The target is corrinoid adenosyltransferase from the Parcubacteria group.

Target sequence: MALFYTGKGDKGKSKVGKKQMDKGSFEAELLGMLDELNSLLGLIKSQKELPKDLRKHLGGVQEKIFIIQAHIAALIFKGKESARITKGHIKELEAIIEALEKEIEPAKKFVISGEHEVSAWLDYARAVTRKVEREVVRFKKKKEVSPETVAFLNRLSSFLFALARSEMKKSGKKEKHPKYK

Starting binder: MRKYTYEDIIDYLEREFGKDILGKELIKAMREILEDMESGKVSEEEGLENAEDFLESAEPFLGKEAVDKLLEMVR

Predicted starting complex, target first:
């Protein structure tokens, strides 16, 4: 959660009476993981020589992560949210994935990350996204998380994978695959 | 009364963005959104919301002028 507002996180706009969220709770950890993901995307986006199209992609995703953060926070604190992930958001992400896959023809092998810096950051963001998705699915067992939120996070990991492969290909460097030696 | 047909919207997209791979995929996705709305698979209200959200999300690629025009055409 990119809430710059300090000290009053347990007093958001939610009217939950006297109940306050334990900062060590699962709900606090989930919000923290979403904030971590959004910050990591910001770190990648801020790289000095980041391609402009990649910067545009990452900025768009950060906007959707803010929507997801607000949705999850509204469920935790029984508050209101101004927006939700929609099928339109998901379809736009899917269109980009399809275009990238047609350009890069991804290998069917596991990839050893680390041959290109931006690609490696994107691989890391993918891993964080997969962790966030799992924890949102756990949370959905307790709260009415929108199906579109789960679908978007699932697509986001595919999106970051495709971007990482695209950046690797553009770099001219060779991907490495495990040899189990 | 709607001033533009769904094919008017797709024709605009094809002319402006139909020459590259990303443009083609965006057009395909937009066509699916419009067809879902036309066929009644989704309500007009939901379909319009999906179309608007799609176009606004795609603004970094389509450009502000094109998105503003497309939003006018959809609404």
């Amino acid at each position: 959660m990119a809430l710059f507002y300090t000290g009053k996180g347990d007093k958001g706009k939610s009217k939950v009476g006297k109940k306050q969220m334990d900062k060590g709770s699962f709900e606090a950890e989930l919000l923290g993981m979403l904030d971590e993901l959004n910050s990591l995307l910001g770190l990648i986006k801020s790289q000095k020589e980041l391609p402009k199209d990649l910067r545009k992609h990452l900025g768009g995703v950060q906007e959707k992560i803010f929507i997801i953060q607000a949705h999850i926070a509204a469920l935790i604190f029984k508050g209101k949210e101004s927006a939700r992930i929609t099928k339109g958001h998901i379809k736009e992400l899917e269109a980009i994935i399809e275009a990238l896959e047609k350009e890069i023809e991804p290998a069917k092998k596991f990839v050893i990350s680390g041959e290109h810096e931006v690609s490696a950051w994107l691989d890391y963001a993918r891993a964080v996204t997969r962790k966030v998705e799992r924890e949102v699915v756990r949370f959905k067992k307790k709260k009415e998380v929108s199906p579109e939120t789960v679908a978007f996070l699932n697509r986001l990991s595919s999106f970051l994978f495709a971007l990482a492969r695209s950046e690797m290909k553009k770099s001219g460097k060779k991907e490495k695959h495990p040899k189990y030696k | 009364m709607r001033k533009y047909t769904y094919e008017d919207i797709i024709d605009y997209l094809e002319r402006e963005f139909g020459k590259d791979i990303l443009g083609k995929e965006l057009i395909k996705a937009m066509r699916e959104i419009l067809e879902d709305m036309e066929s009644g698979k989704v309500s007009e209200e939901e379909g319009l919301e999906n179309a608007e959200d799609f176009l606004e999300s795609a603004e970094p690629f389509l450009g502000k002028e094109a998105v503003d025009k497309l939003l006018e055409m959809v609404r």

All structures and binding outcomes here are computed; none are measured.

## Position 61

The starting binder is the first parent, and it has no reliable pose on the target, so its Phe61, in helix 3, has no known partner. Would replacing phenylalanine 61 with isoleucine make the binder better? Probably not; it looks worse. The variant is just as hard to place, leaving no contacts to explain why.

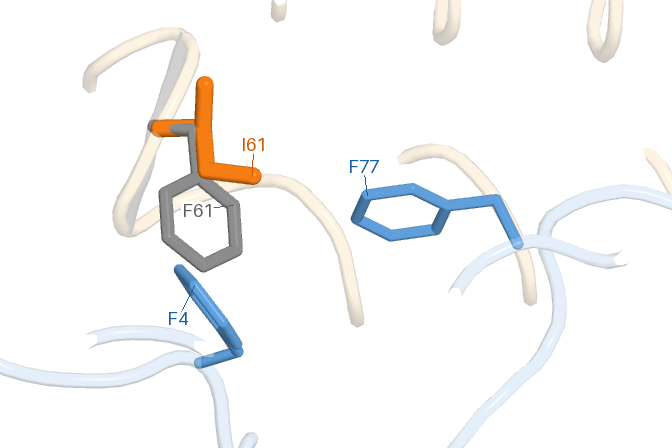
Phenylalanine 61 to isoleucine near target Phe4 and Phe77, with the parent overlaid on the variant's pose (old side chain gray, new orange, target residues blue). Here and below, any dashes link polar atoms that lie close in one sampled model; a bond that most other predictions lack is treated as absent in the text.

## Position 32

Binder Glu32 is in helix 2, with no dependable contacts. Does the charge reversal of glutamate 32 to lysine raise predicted binding? It doesn't; it lowers it. The binding site remains uncertain, and so does the cause.

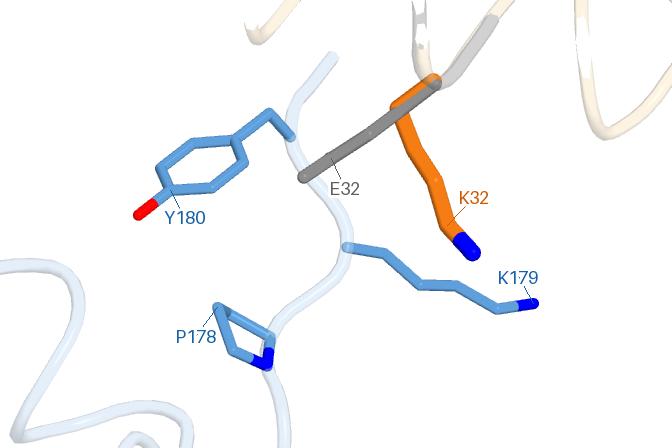
Glutamate 32 to lysine, overlaid near target Pro178, Lys179 and Tyr180.

## Position 22

Binder Leu22, in helix 2, also lacks an assigned partner. Does leucine 22 to tryptophan make this a better binder? No, a worse one in the prediction. The large aromatic ring brings no convincing pose.

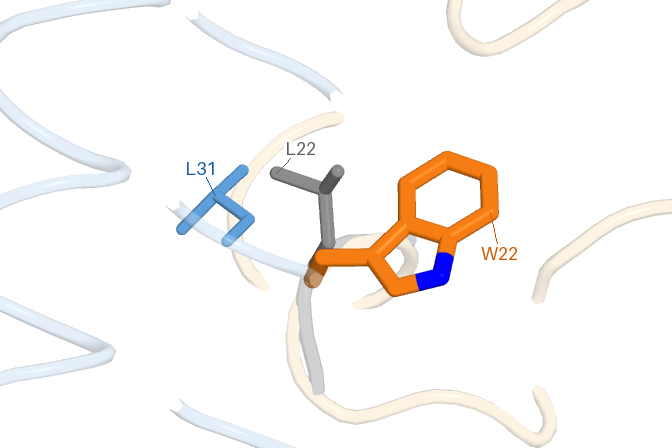
Leucine 22 to tryptophan, overlaid near target Leu31.

## Position 46

Binder Glu46 lies in helix 3, its contacts unknown. Does glutamate 46 to aspartate leave affinity intact? No, predicted affinity drops. The charge stays and the reach shortens, but with neither design placed, no particular interaction can be blamed.

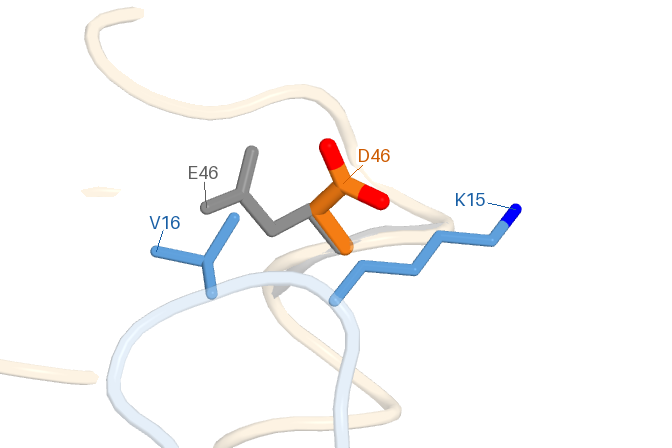
Glutamate 46 to aspartate, overlaid near target Lys15 and Val16.

## Position 25

Binder Glu25, in helix 2, has no established contacts. Were the binder to carry glutamate 25 to proline, how would it fare? Likely worse than the parent. Docking stays unresolved, though proline's tendency to disrupt helices may contribute.

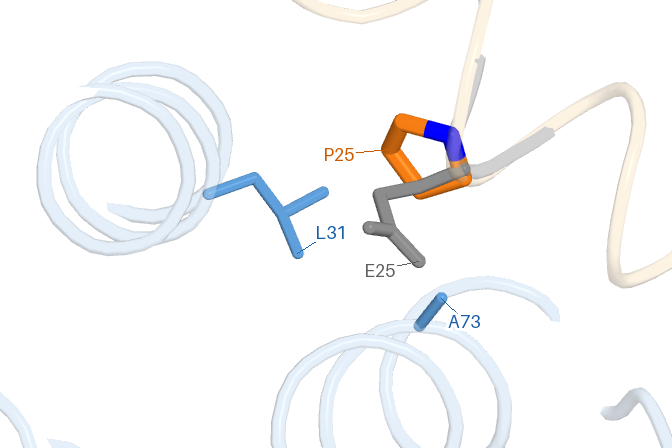
Glutamate 25 to proline, overlaid near target Leu31 and Ala73.

## Positions 22 and 25

This trial pairs leucine 22 to glutamate with glutamate 25 to aspartate, at two helix 2 sites without known partners. Do they reduce binding? Yes, they are predicted to. No pose emerges to explain it, and their effects cannot be separated.

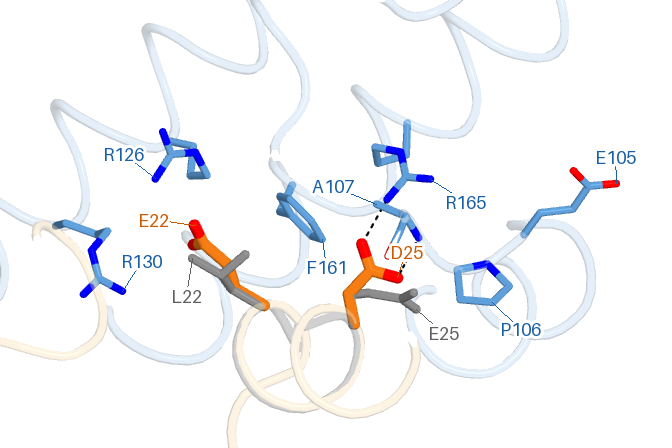
Leucine 22 to glutamate and glutamate 25 to aspartate, overlaid near target Glu105, Arg126, Arg130 and Phe161.

## Position 53

Binder Asp53, in helix 3, has no contacts that can be trusted. Would aspartate 53 to serine make the binder better? Probably, yes, and by a large margin. The binder now takes a defined pose, with Ser53 hydrogen bonding to target Thr86 and resting against both Thr86 and His89. A small, neutral hydroxyl probably fits where a carboxylate is costly to bury. This variant becomes the parent.

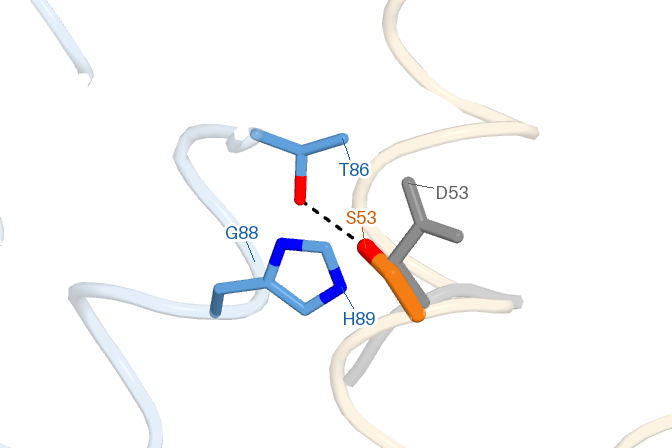
Aspartate 53 to serine, with target Thr86, Gly88 and His89.

## Position 25 with leucine

Binder Glu25 now lies against target Ala95, Glu98 and Ala99, forming a salt bridge with Lys102 while close to Glu98's like charge. Does glutamate 25 to leucine raise predicted binding? It doesn't; it lowers it sharply. The defined pose disappears. Leucine might suit the alanines, but it probably makes a poor neighbor for the charges flanking them.

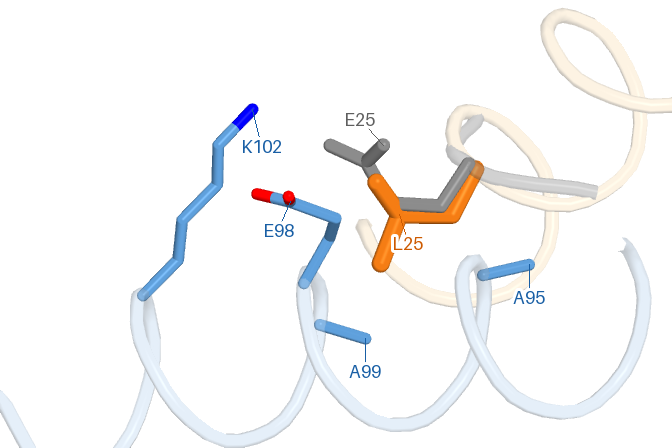
Glutamate 25 to leucine, laid onto the parent's pose by target Ala95, Glu98, Ala99 and Lys102.

## Position 57

Binder Ser57, in helix 3, touches target Glu92. Does serine 57 to lysine make this a better binder? No, the prediction is a far worse one. Although lysine could in principle pair with Glu92, the binder loses its pose. The long side chain may lack room, or be repelled by target Lys64.

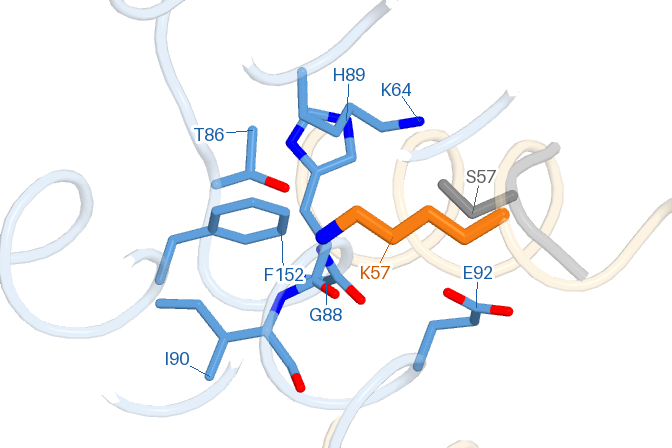
Serine 57 to lysine, laid onto the parent's pose by target Lys64, His89 and Glu92.

## Positions 26 and 32

In binder helix 2, Leu26 touches target Ala95 and Glu32 forms a salt bridge with target Lys91. Do leucine 26 to valine and glutamate 32 to alanine leave affinity intact? No, predicted affinity drops steeply. No reliable pose survives. Valine's shorter reach, the missing salt bridge or both could be responsible.

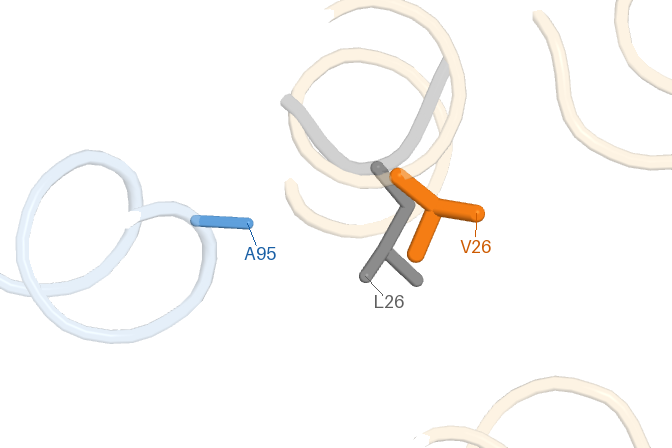
Leucine 26 to valine, laid onto the parent's pose by target Ala95.

## Position 26

Binder Leu26 has only target Ala95 as a partner. Were the binder to carry leucine 26 to tyrosine, how would it fare? Likely far better than the parent. Tyr26 keeps that contact, extends over target Glu92 and Ile96, and hydrogen bonds to Glu92. Its ring seems to cover more of the target helix while its hydroxyl reaches a polar partner. Tyr26 joins Ser53 in the new parent.

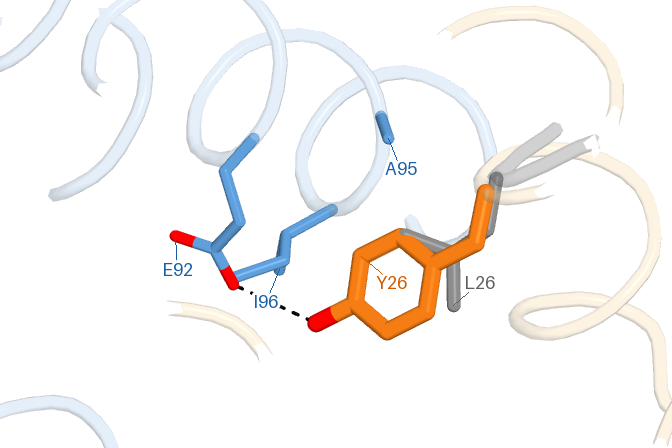
Leucine 26 to tyrosine, with target Glu92, Ala95 and Ile96.

## Position 25 with tryptophan

Binder Glu25 still lies over target Ala95 and Ala99, near Glu98 and paired with Lys102. Does glutamate 25 to tryptophan reduce binding? Yes, the modelled loss is large. The binder can no longer be placed with confidence. As with leucine, a hydrophobic group seems ill suited to this charged setting, and the ring may also crowd it.

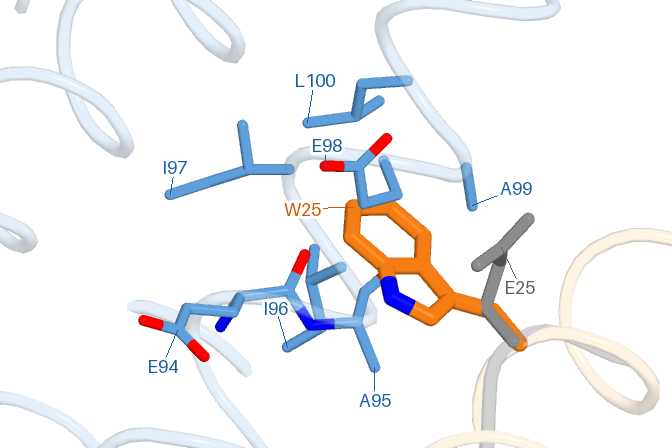
Glutamate 25 to tryptophan, laid onto the parent's pose by target Ala95, Glu98 and Ala99.

## Position 53 with methionine

Binder Ser53 hydrogen bonds to target Thr86 and touches His89. Would serine 53 to methionine make the binder better? Probably not; it looks much worse. The hydroxyl is gone and the pose becomes uncertain. Since aspartate also fares poorly here, the site appears to want something small, neutral and polar.

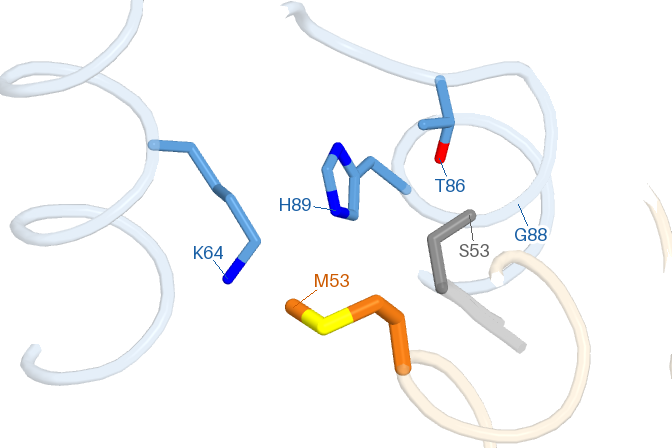
Serine 53 to methionine, with target Lys64, Thr86, Gly88 and His89.

## Position 54

Binder Phe54, in helix 3, sits against target Gly88, Lys91 and Glu92. Does phenylalanine 54 to leucine raise predicted binding? It doesn't; it lowers it greatly. The docking is no longer dependable. Glycine leaves the target's backbone exposed, and a flat ring probably covers that patch better than a smaller, branched side chain.

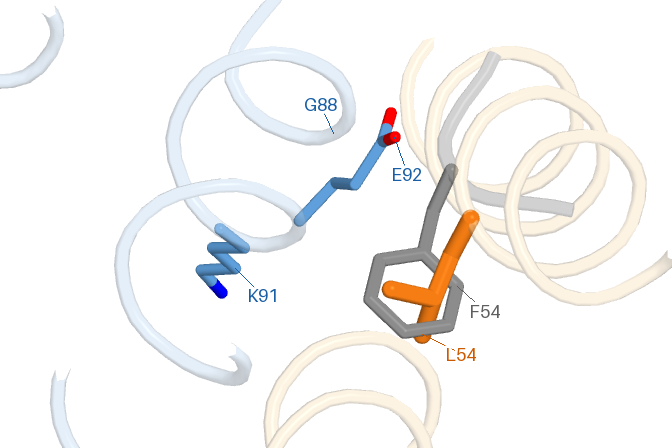
Phenylalanine 54 to leucine, with target Gly88, Lys91 and Glu92.

## Position 50

Binder Asn50, in helix 3, touches target Lys87 and hydrogen bonds to its backbone. Does asparagine 50 to threonine make this a better binder? No, it's about the same in the prediction. Thr50 keeps the contact without the hydrogen bond. Elsewhere, binder Glu25 settles against target Lys102, and binder Ser57 loses a hydrogen bond it makes to target Lys64 in the parent. Those two bonds seem dispensable, or their loss is offset. The parent keeps Asn50.

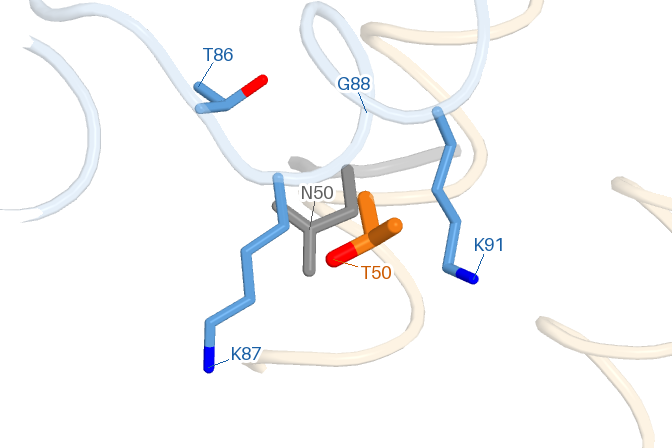
Asparagine 50 to threonine, with target Thr86, Lys87, Gly88 and Lys91.

## Positions 26 and 32 revisited

Binder Tyr26 covers target Glu92, Ala95 and Ile96 and hydrogen bonds to Glu92, while binder Glu32 pairs with target Lys91. Do tyrosine 26 to phenylalanine and glutamate 32 to arginine leave affinity intact? No, computed affinity falls a long way. The pose is lost too. One replacement removes a hydroxyl and the other brings a positive charge toward Lys91, so either or both could be the cause.

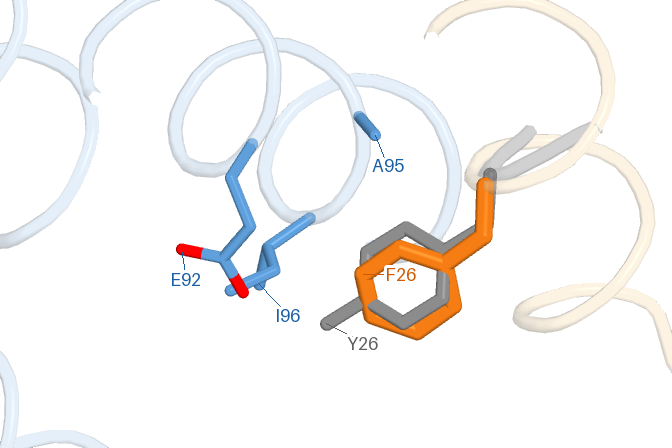
Tyrosine 26 to phenylalanine, laid onto the parent's pose by target Glu92, Ala95 and Ile96.

## Positions 20 and 25

Binder Asp20 is in a loop with no lasting target contact, while Glu25 lies over target Ala95 and Ala99, between Glu98 and Lys102. Were the binder to carry aspartate 20 to glutamate and glutamate 25 to lysine, how would it fare? Likely better than the parent. Glu20 also makes no consistent contact, and Lys25 lies along all four target residues, giving up the salt bridge but removing the like charge beside Glu98. Binder Lys28 now pairs with Glu98, and binder Ile21 reaches Lys102. Relief of repulsion is a plausible reason, although neither replacement is tested alone. Both are carried forward.

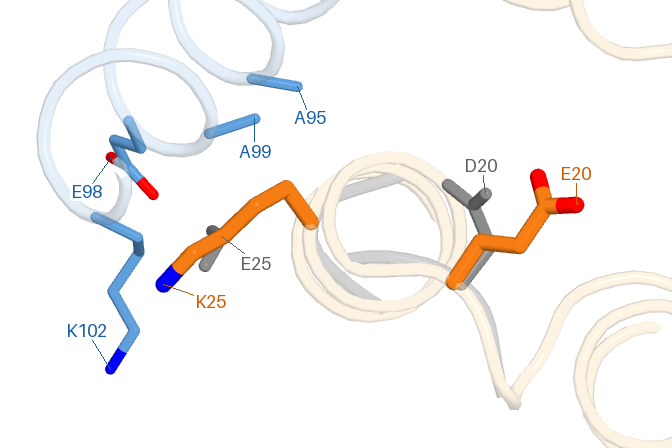
Aspartate 20 to glutamate and glutamate 25 to lysine, with target Ala95, Glu98, Ala99 and Lys102.

## What does this target want?

The best design carries Glu20, Lys25, Tyr26 and Ser53. It is predicted to bind far better than the starting binder, with a confidently modelled interface.

Final binder: MRKYTYEDIIDYLEREFGKEILGKKYIKAMREILEDMESGKVSEEEGLENAESFLESAEPFLGKEAVDKLLEMVR

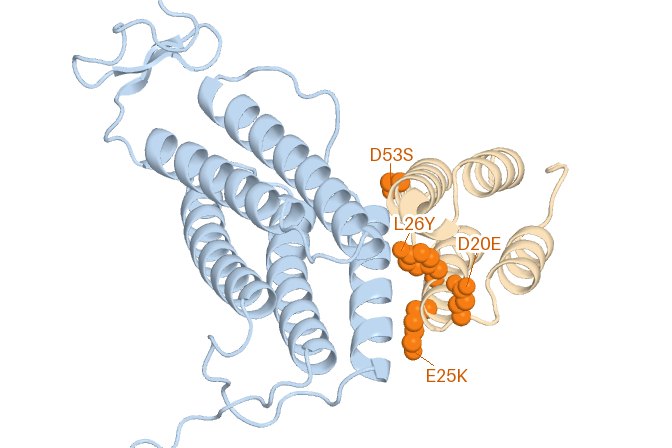
The final complex, with the target pale blue, the binder pale orange and side chains that differ from the start as orange spheres.

The predictions favor two binder helices laid along the target from Thr86 to Lys102. On helix 3, they favor a small hydroxyl at 53 for target Thr86, an aromatic ring at 54 over target Gly88, and serine over lysine at 57. Position 50 accepts asparagine or threonine.

On helix 2, they favor tyrosine at 26, spanning target Glu92, Ala95 and Ile96. Position 25 appears to need a long, flexible, charged side chain: glutamate serves, and lysine appears in the best design. Binder Ile21 and Leu22 add hydrophobic contact around target Ala99. Binder Lys28, Glu32 and Glu46 pair with target Glu98, Lys91 and Lys87 respectively, though no trial isolates the worth of these salt bridges.

The predictions disfavor aspartate or methionine at 53, leucine at 54, lysine at 57, and leucine or tryptophan at 25, as well as the paired replacements that give up Glu32 while trimming residue 26.